Substitutions in a nanobody modeled against a Woeseia oceani membrane-binding protein

The target was a membrane-binding protein from Woeseia oceani, possibly a single domain of it: MACLLLLLTPERYSVFAISPAAEVVDISQLTINNRTGKREYGNRPFSGEARSYFANGGLARAEQYADGRRHGYLRMWHENGQPAFESSYREGRREGPTTSWWSNGNIRTRTEYLDDKPNGVAWSWYRGGQKFKRYNYDAGEPVGLQQGWRTNGKLFSNFEYRNGRTYGLRNANLCIELDDEAFVLN

The starting nanobody, numbered sequentially, was: QVQLVESGGGLVQAGGSLRLSCAASGSSVSRLGVGWYRQAPGKQRELVAVILSDGATDYADSVEGRSTISSDNAKNTVYLQLSSLKPEDTAVYYCNAFYEPIDDEADVFDYWGQGTQVTVSS

Backbone model:
Amino acid sequence: MACLLLLLTPERYSVFAISPAAEVVDISQLTINNRTGKREYGNRPFSGEARSYFANGGLARAEQYADGRRHGYLRMWHENGQPAFESSYREGRREGPTTSWWSNGNIRTRTEYLDDKPNGVAWSWYRGGQKFKRYNYDAGEPVGLQQGWRTNGKLFSNFEYRNGRTYGLRNANLCIELDDEAFVLN
Amino acid sequence: QVQLVESGGGLVQAGGSLRLSCAASGSSVSRLGVGWYRQAPGKQRELVAVILSDGATDYADSVEGRSTISSDNAKNTVYLQLSSLKPEDTAVYYCNAFYEPIDDEADVFDYWGQGTQVTVSS
């Protein structure tokens, strides 16, 4: 039976493809031009990929730049070589999904970004793969349904933002107004 | 860098109790989720209990009702109290600490101690 051909292990998925960037430098070689805010290499705005490494020599971080601004991916790895973090930038601003992973390869967070702000759904998961939180954002502001679960799947937090106020929801079908002044989402 | 040191393991007879300690340094346990895992010979590491930074707890079915996880923020230490111990509880117990998942790239790492052996005799 060809089950081996159908089963891709996390080790075979553990690497991001390294783009054949025109120039690769160590992150420590970049400087910030205080007048422009751009990252520079050799007194010119940097275009290419900047990297840093763990003490064991493994790749820890890779950031892509165009004309001195973040453009393309920002990736990080755990010391064991598994992906740890990935975000995408366009002209210095985050856009699209930002994702992180636990050191065992399970997904840890996934947040939609637009113009440097969370926009859409933000998920997080426990290390064992169980859902932890599902939050919603509009241009960086919490909106709508916000939910949280324990590792056994029991809902422990269930509320809705409406017009700047929070309303508690029990069993998904009830709304109870809550004091929203002490609530800060981070 | 968060560092964790487990203690409190040892040999105990079935039906007995132990309290395991996980002393943390490099960050306050009040900012961390802390879990206890165990690994018996030939088995995969499995979750035993977890306490989150807001004090919420959760337990594996195999120890529900006979274990308690708690934190002492002043000592920067998390405890796992195990009672009614069974030979099946024999394992190396590991403490795990993590920043609860958010989109902060600095918080993506988790930390492990070296483990403490618990042996339950019949």

All structures and effects on binding were computed, and none was tested experimentally.

The first design, D58Y+Y99H+I102F, replaced binder Asp58, which hydrogen-bonded to target Thr151 and Asn152, and Tyr99 and Ile102, which only grazed the target near Arg108. The prediction was a large regression from the starting sequence, its parent. No reliable pose emerged, possibly because the Asp58 bonds were lost.

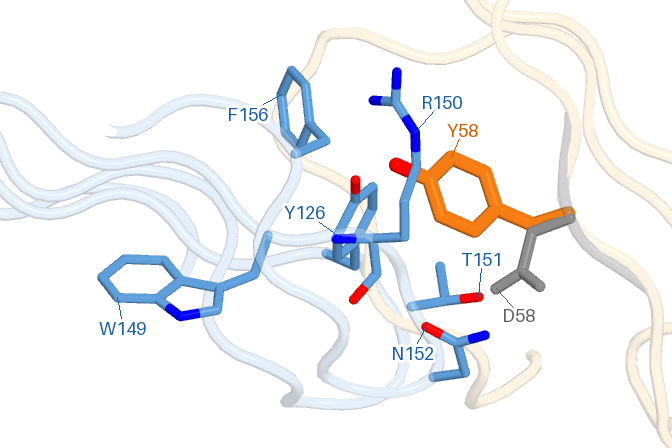
D58Y overlaid on the parent's pose near target Thr151 and Asn152, with the old side chain gray, the new one orange and target residues blue. Here and below, any dashes link polar atoms that lie close in one sampled model; a bond that most other predictions lack is treated as absent in the text.

L52F+Y99L+D110S altered Tyr99, along with Leu52, which lay against target Tyr126, and Asp110, which bonded to target Ser103 and Arg127. Modeled binding was greatly reduced, and the binder could not be placed with confidence. Serine cannot keep the Arg127 salt bridge, a plausible contributor.

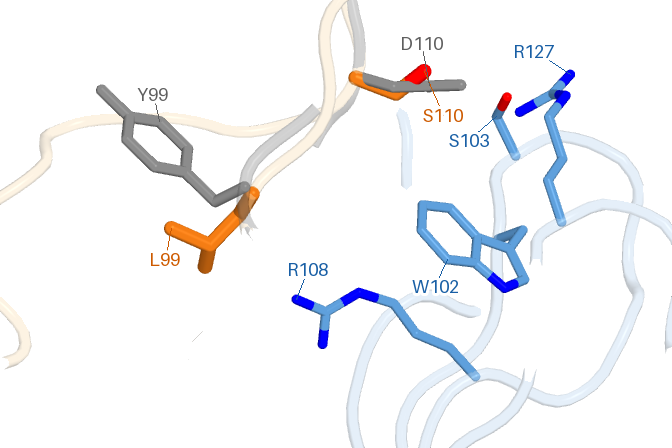
D110S and Y99L overlaid on the parent's pose near target Ser103, Arg108 and Arg127.

D58L changed only the aspartate bonded to target Thr151 and Asn152. It made the nanobody a much poorer predicted binder, with no dependable pose. Leucine is similar in size but cannot hydrogen-bond through its side chain, suggesting that this target loop needed a polar partner.

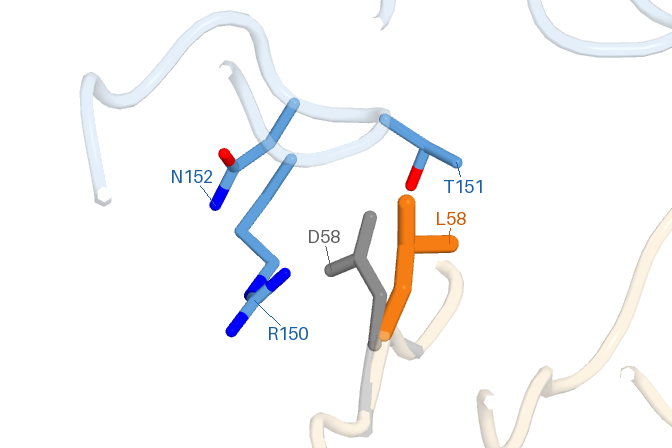
D58L overlaid on the parent's pose near target Arg150, Thr151 and Asn152.

F109K replaced a phenylalanine resting on target Met76 and His78. Predicted affinity went down. Lys109 found no stable contact, and binder Glu105 lost its salt bridge to target Arg94 while gaining contact with Leu74. A flexible cation probably covered this patch less well than an aromatic ring.

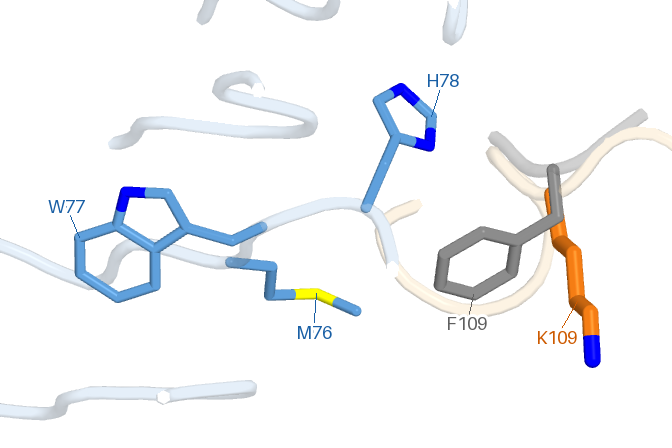
F109K beside target Met76 and His78.

F98V+F109R+D110Y changed the binder's contacts with target Trp102 (Phe98), Met76 and His78 (Phe109), and Ser103 and Arg127 (Asp110). It was a large computed loss for binding and gave no trustworthy pose. Losing aromatic packing or the salt bridge could each have contributed.

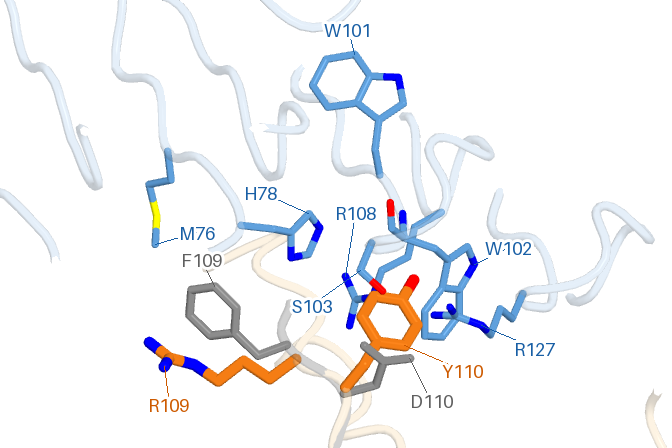
D110Y and F109R overlaid on the parent's pose near target Met76, His78 and Arg127.

D58H+P101V+V108D replaced Asp58, together with Pro101, which touched target Trp102, Arg108, Ser124 and Phe132, and Val108, which touched target Phe85. The model indicated sharply diminished binding, and the pose was unresolved. The earlier D58L result suggested that losing Asp58 might have been enough.

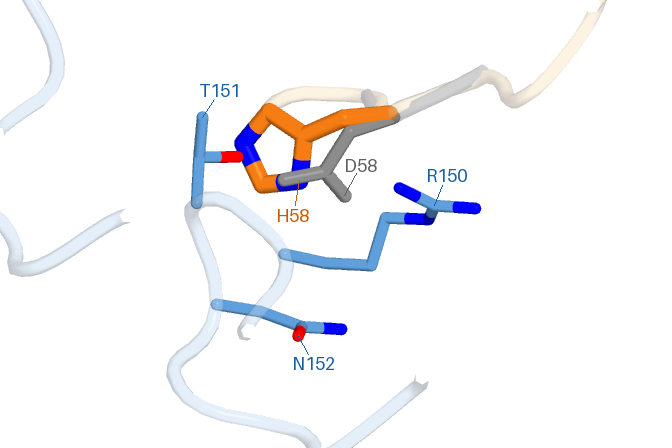
D58H overlaid on the parent's pose near target Thr151 and Asn152.

P101F+I102V+D103W changed Pro101 and its CDR3 neighbors, Ile102 and Asp103, both only loosely touching the target near Thr109. The prediction was an improvement, and this design became the parent. Phe101 lay against target Thr109, Ala122, Trp123, Ser124 and Tyr135, and Val102 against Phe85, Ser100, Arg108 and Thr109. Trp103 reached Thr111, Pro118 and Tyr137 and made backbone hydrogen bonds with Arg94 and Tyr113. Binder Glu100 and Glu105 gained salt bridges to target Lys133 and Arg70, respectively, although the Glu105 bridge to Arg94 disappeared. Fuller nonpolar coverage of the target's strands probably helped, but no substitution was isolated.

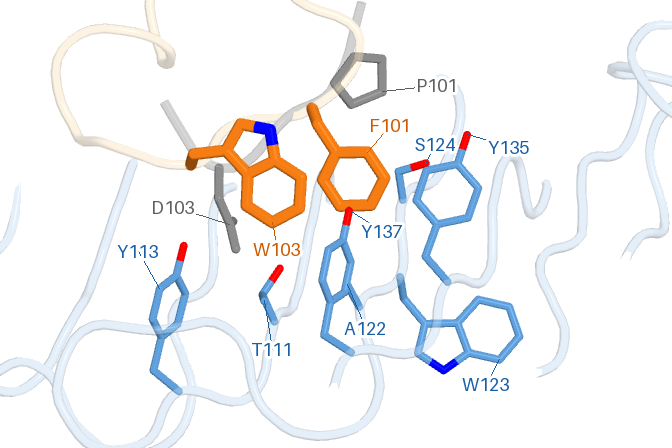
P101F and D103W among target Tyr113, Trp123, Tyr135 and Tyr137.

L52R replaced a leucine that now lay against target Phe132. Modeled binding fell steeply, leaving no credible pose. A long, charged side chain was probably ill suited to this aromatic site near target Lys133.

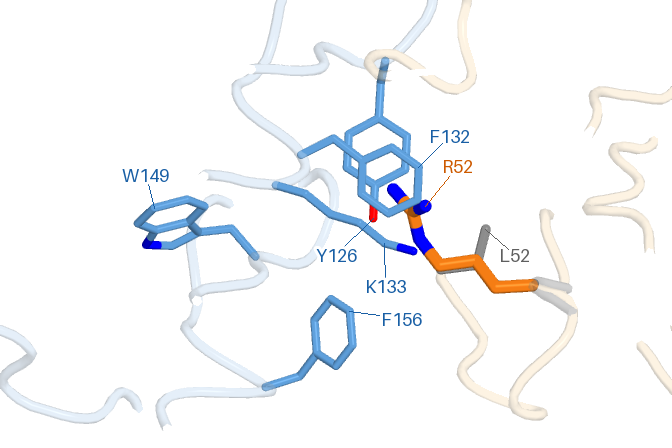
L52R overlaid on the parent's pose near target Tyr126, Phe132 and Lys133.

T57Q+F101I+V102N altered Thr57, which skimmed target Arg150, and the newly packed Phe101 and Val102. The result was a poorer predicted binder. Gln57 gained a backbone hydrogen bond with Arg150, and Asn102 bonded to target Ser100 and Thr109, but Ile101 retained only Tyr135, and binder Trp103 lost its bond to Tyr113. The new polar contacts apparently did not offset the lost packing.

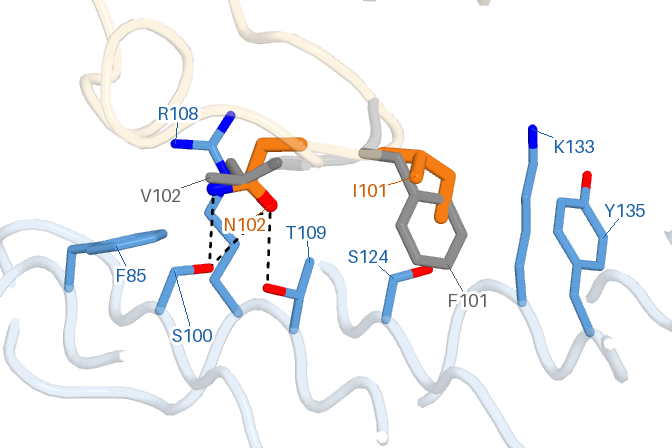
F101I and V102N near target Ser100, Thr109 and Tyr135.

S53R+D104E+D110E changed Ser53, which had no persistent contact, Asp104, which grazed target Phe85 and Arg94, and Asp110, which paired with target Arg127. Predicted affinity went up, and all three substitutions were carried forward. Glu104 formed a salt bridge with Arg94, while Glu110 kept Arg127, hydrogen-bonded to Ser103 and lay against Trp102. Arg53 remained unengaged. The longer reach of glutamate was a likely explanation, though individual contributions were unknown.

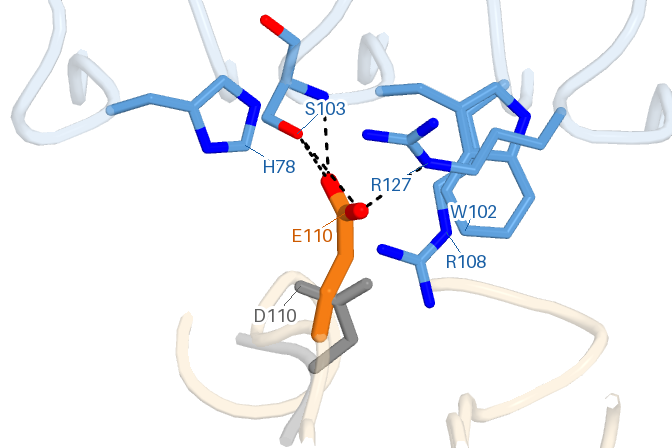
D110E beside target Trp102, Ser103 and Arg127.

L52V shortened a side chain now contacting target Tyr126, Phe132 and Phe156. It was a computed gain for binding and became the parent. Val52 kept the same partners, while binder Asp58 and Glu105 added packing against target Arg150 and Arg61, respectively. The smaller residue may have let CDR2 settle better, although its own contacts did not explain the gain.

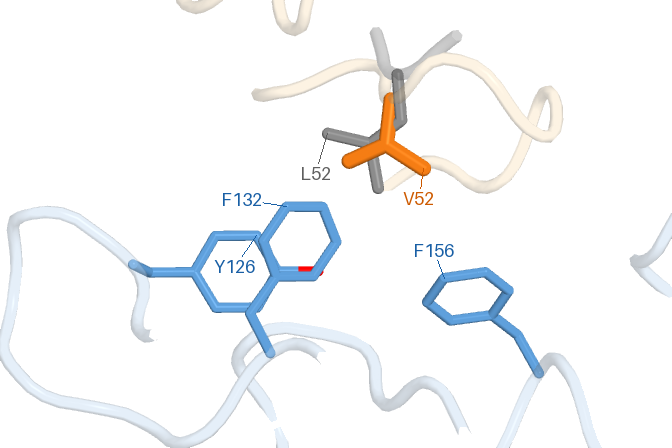
L52V among target Tyr126, Phe132 and Phe156.

D58P+F101L+E104L replaced the binder residues engaging target Arg150 to Asn152 (Asp58), Ala122 to Ser124, Lys133 and Tyr135 (Phe101), and Arg94 (Glu104). The model indicated much weaker binding. In a different pose, Pro58 met target Phe183, Leu101 kept only Ala122 and Tyr135, and Leu104 lay on Phe85, Ser100 and Arg108. Losing polar anchors probably allowed the rearrangement.

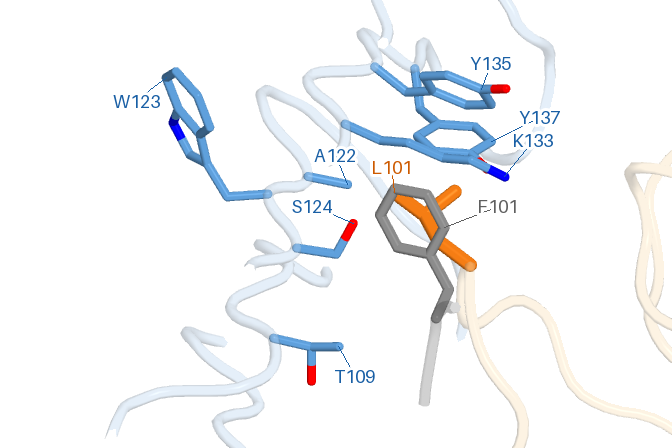
F101L near target Ala122, Trp123 and Tyr135.

A56H+W103L+E110Q changed Ala56, which touched target Phe156, the extensively packed Trp103, and Glu110, the partner of target Ser103 and Arg127. The prediction was a large regression, without a reliable pose. Crowding at 56, reduced bulk at 103 and lost charge at 110 were all possible causes.

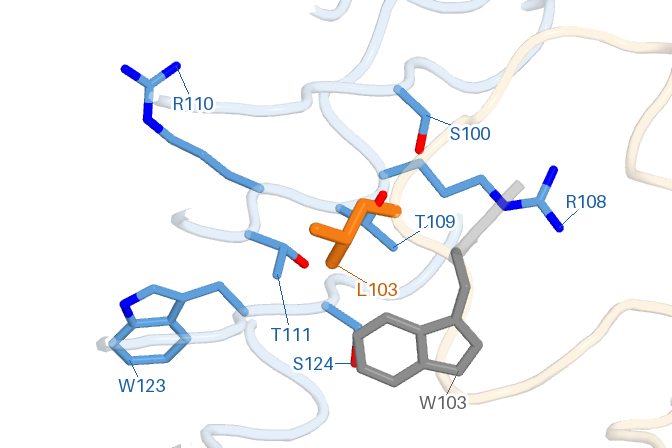
W103L overlaid on the parent's pose near target Thr109, Thr111 and Trp123.

Y99K+E104V+D107Q replaced Tyr99 and Asp107, both linked to target Arg108 by backbone hydrogen bonds, and Glu104, paired with target Arg94. Modeled binding was greatly reduced. Lys99 kept its bond, but Val104 merely brushed Phe85 and Arg94, and Gln107 disengaged. Removing acids and adding a lysine probably disfavored this arginine-rich surface.

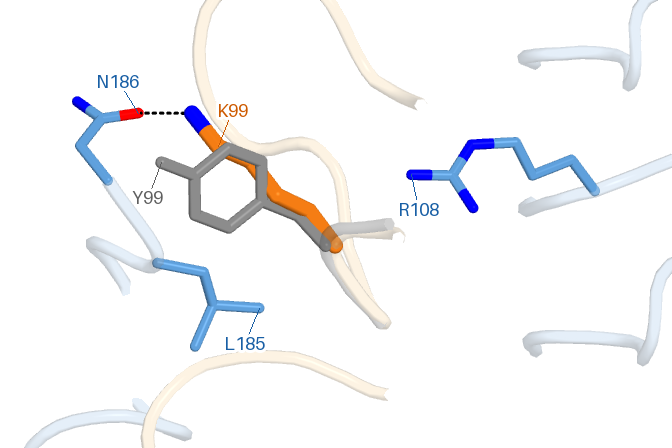
Y99K beside target Arg108.

V52F+W103T+V108P altered Val52 in its aromatic site, Trp103 against target Thr111, Pro118, Ala122 and Tyr137, and Val108, which contacted target Ala84 and Arg108. It gave a much poorer predicted binder, and the pose shifted. Pro108 added Met76 and Phe85, but Thr103 made only glancing contact, Phe52 lost Phe156, and binder Asp58 lost its bond to Asn152. Too little bulk at 103 and too much at 52 may both have mattered.

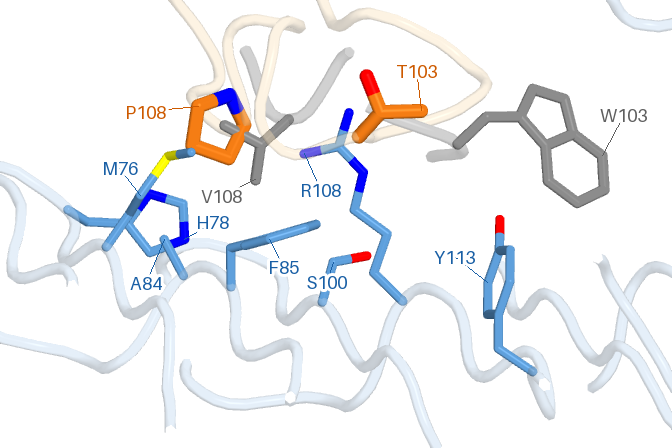
V108P and W103T near target Met76, Phe85 and Tyr113.

V52I+D54G+E104N changed Val52, Glu104 and Asp54, which paired with target Lys133 and touched Phe156. Predicted affinity went down. Ile52 lost Tyr126, the salt bridges to Lys133 from 54 and to Arg94 from 104 vanished, and binder Thr57 and Asp58 lost bonds to Arg150 and Asn152. Reduced charge pairing and a loosened CDR2 were the likely causes.

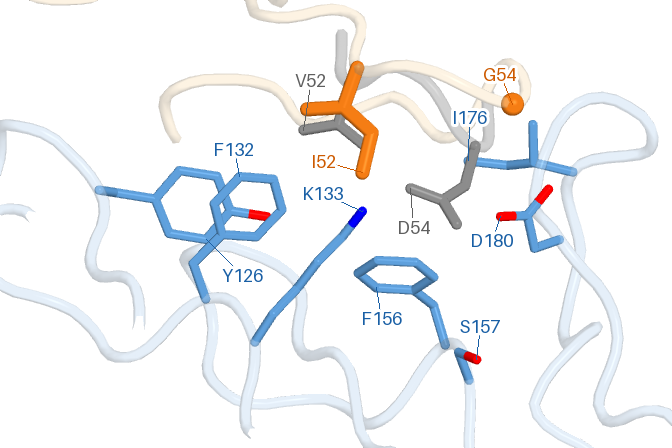
D54G and V52I near target Tyr126, Lys133 and Phe156.

The best design overall, with a confidently modeled interface and far better predicted binding than the start, carried L52V+S53R+P101F+I102V+D103W+D104E+D110E: QVQLVESGGGLVQAGGSLRLSCAASGSSVSRLGVGWYRQAPGKQRELVAVIVRDGATDYADSVEGRSTISSDNAKNTVYLQLSSLKPEDTAVYYCNAFYEFVWEEADVFEYWGQGTQVTVSS

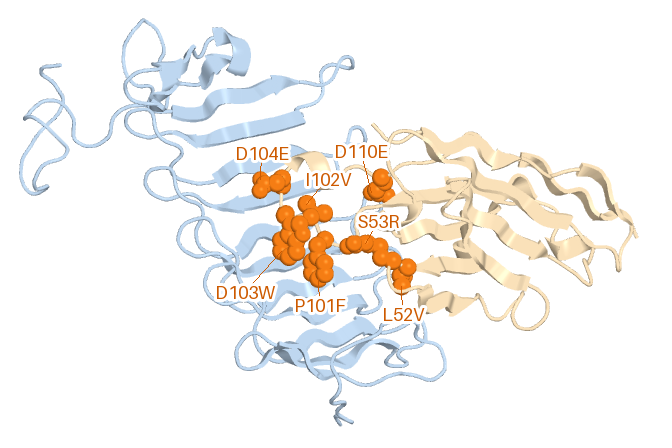
The final complex, with the target pale blue, the binder pale orange and side chains that differ from the start shown as orange spheres.

The predictions favored a nonpolar CDR3 center on the target's strands, with aromatic residues at binder positions 101 and 103 flanking Val102, and Phe98 against target Trp102. Around it they favored acids facing the target's basic residues: Asp54 and Glu100 at Lys133, Glu104 at Arg94, Glu105 at Arg61 and Arg70, and Glu110 at Arg127. In CDR2, they favored a compact valine at 52 among target Tyr126, Phe132 and Phe156, and Asp58 hydrogen-bonded to target Thr151 and Asn152.

The models argued against replacing Asp58, placing a positive charge at 52 or 109, shrinking the aromatics at 101 and 103, or neutralizing the acids at 104 and 110. Evidence was most direct at 52, 58 and 109, which were each changed alone; the other preferences were inferred from combined substitutions and modeled contacts.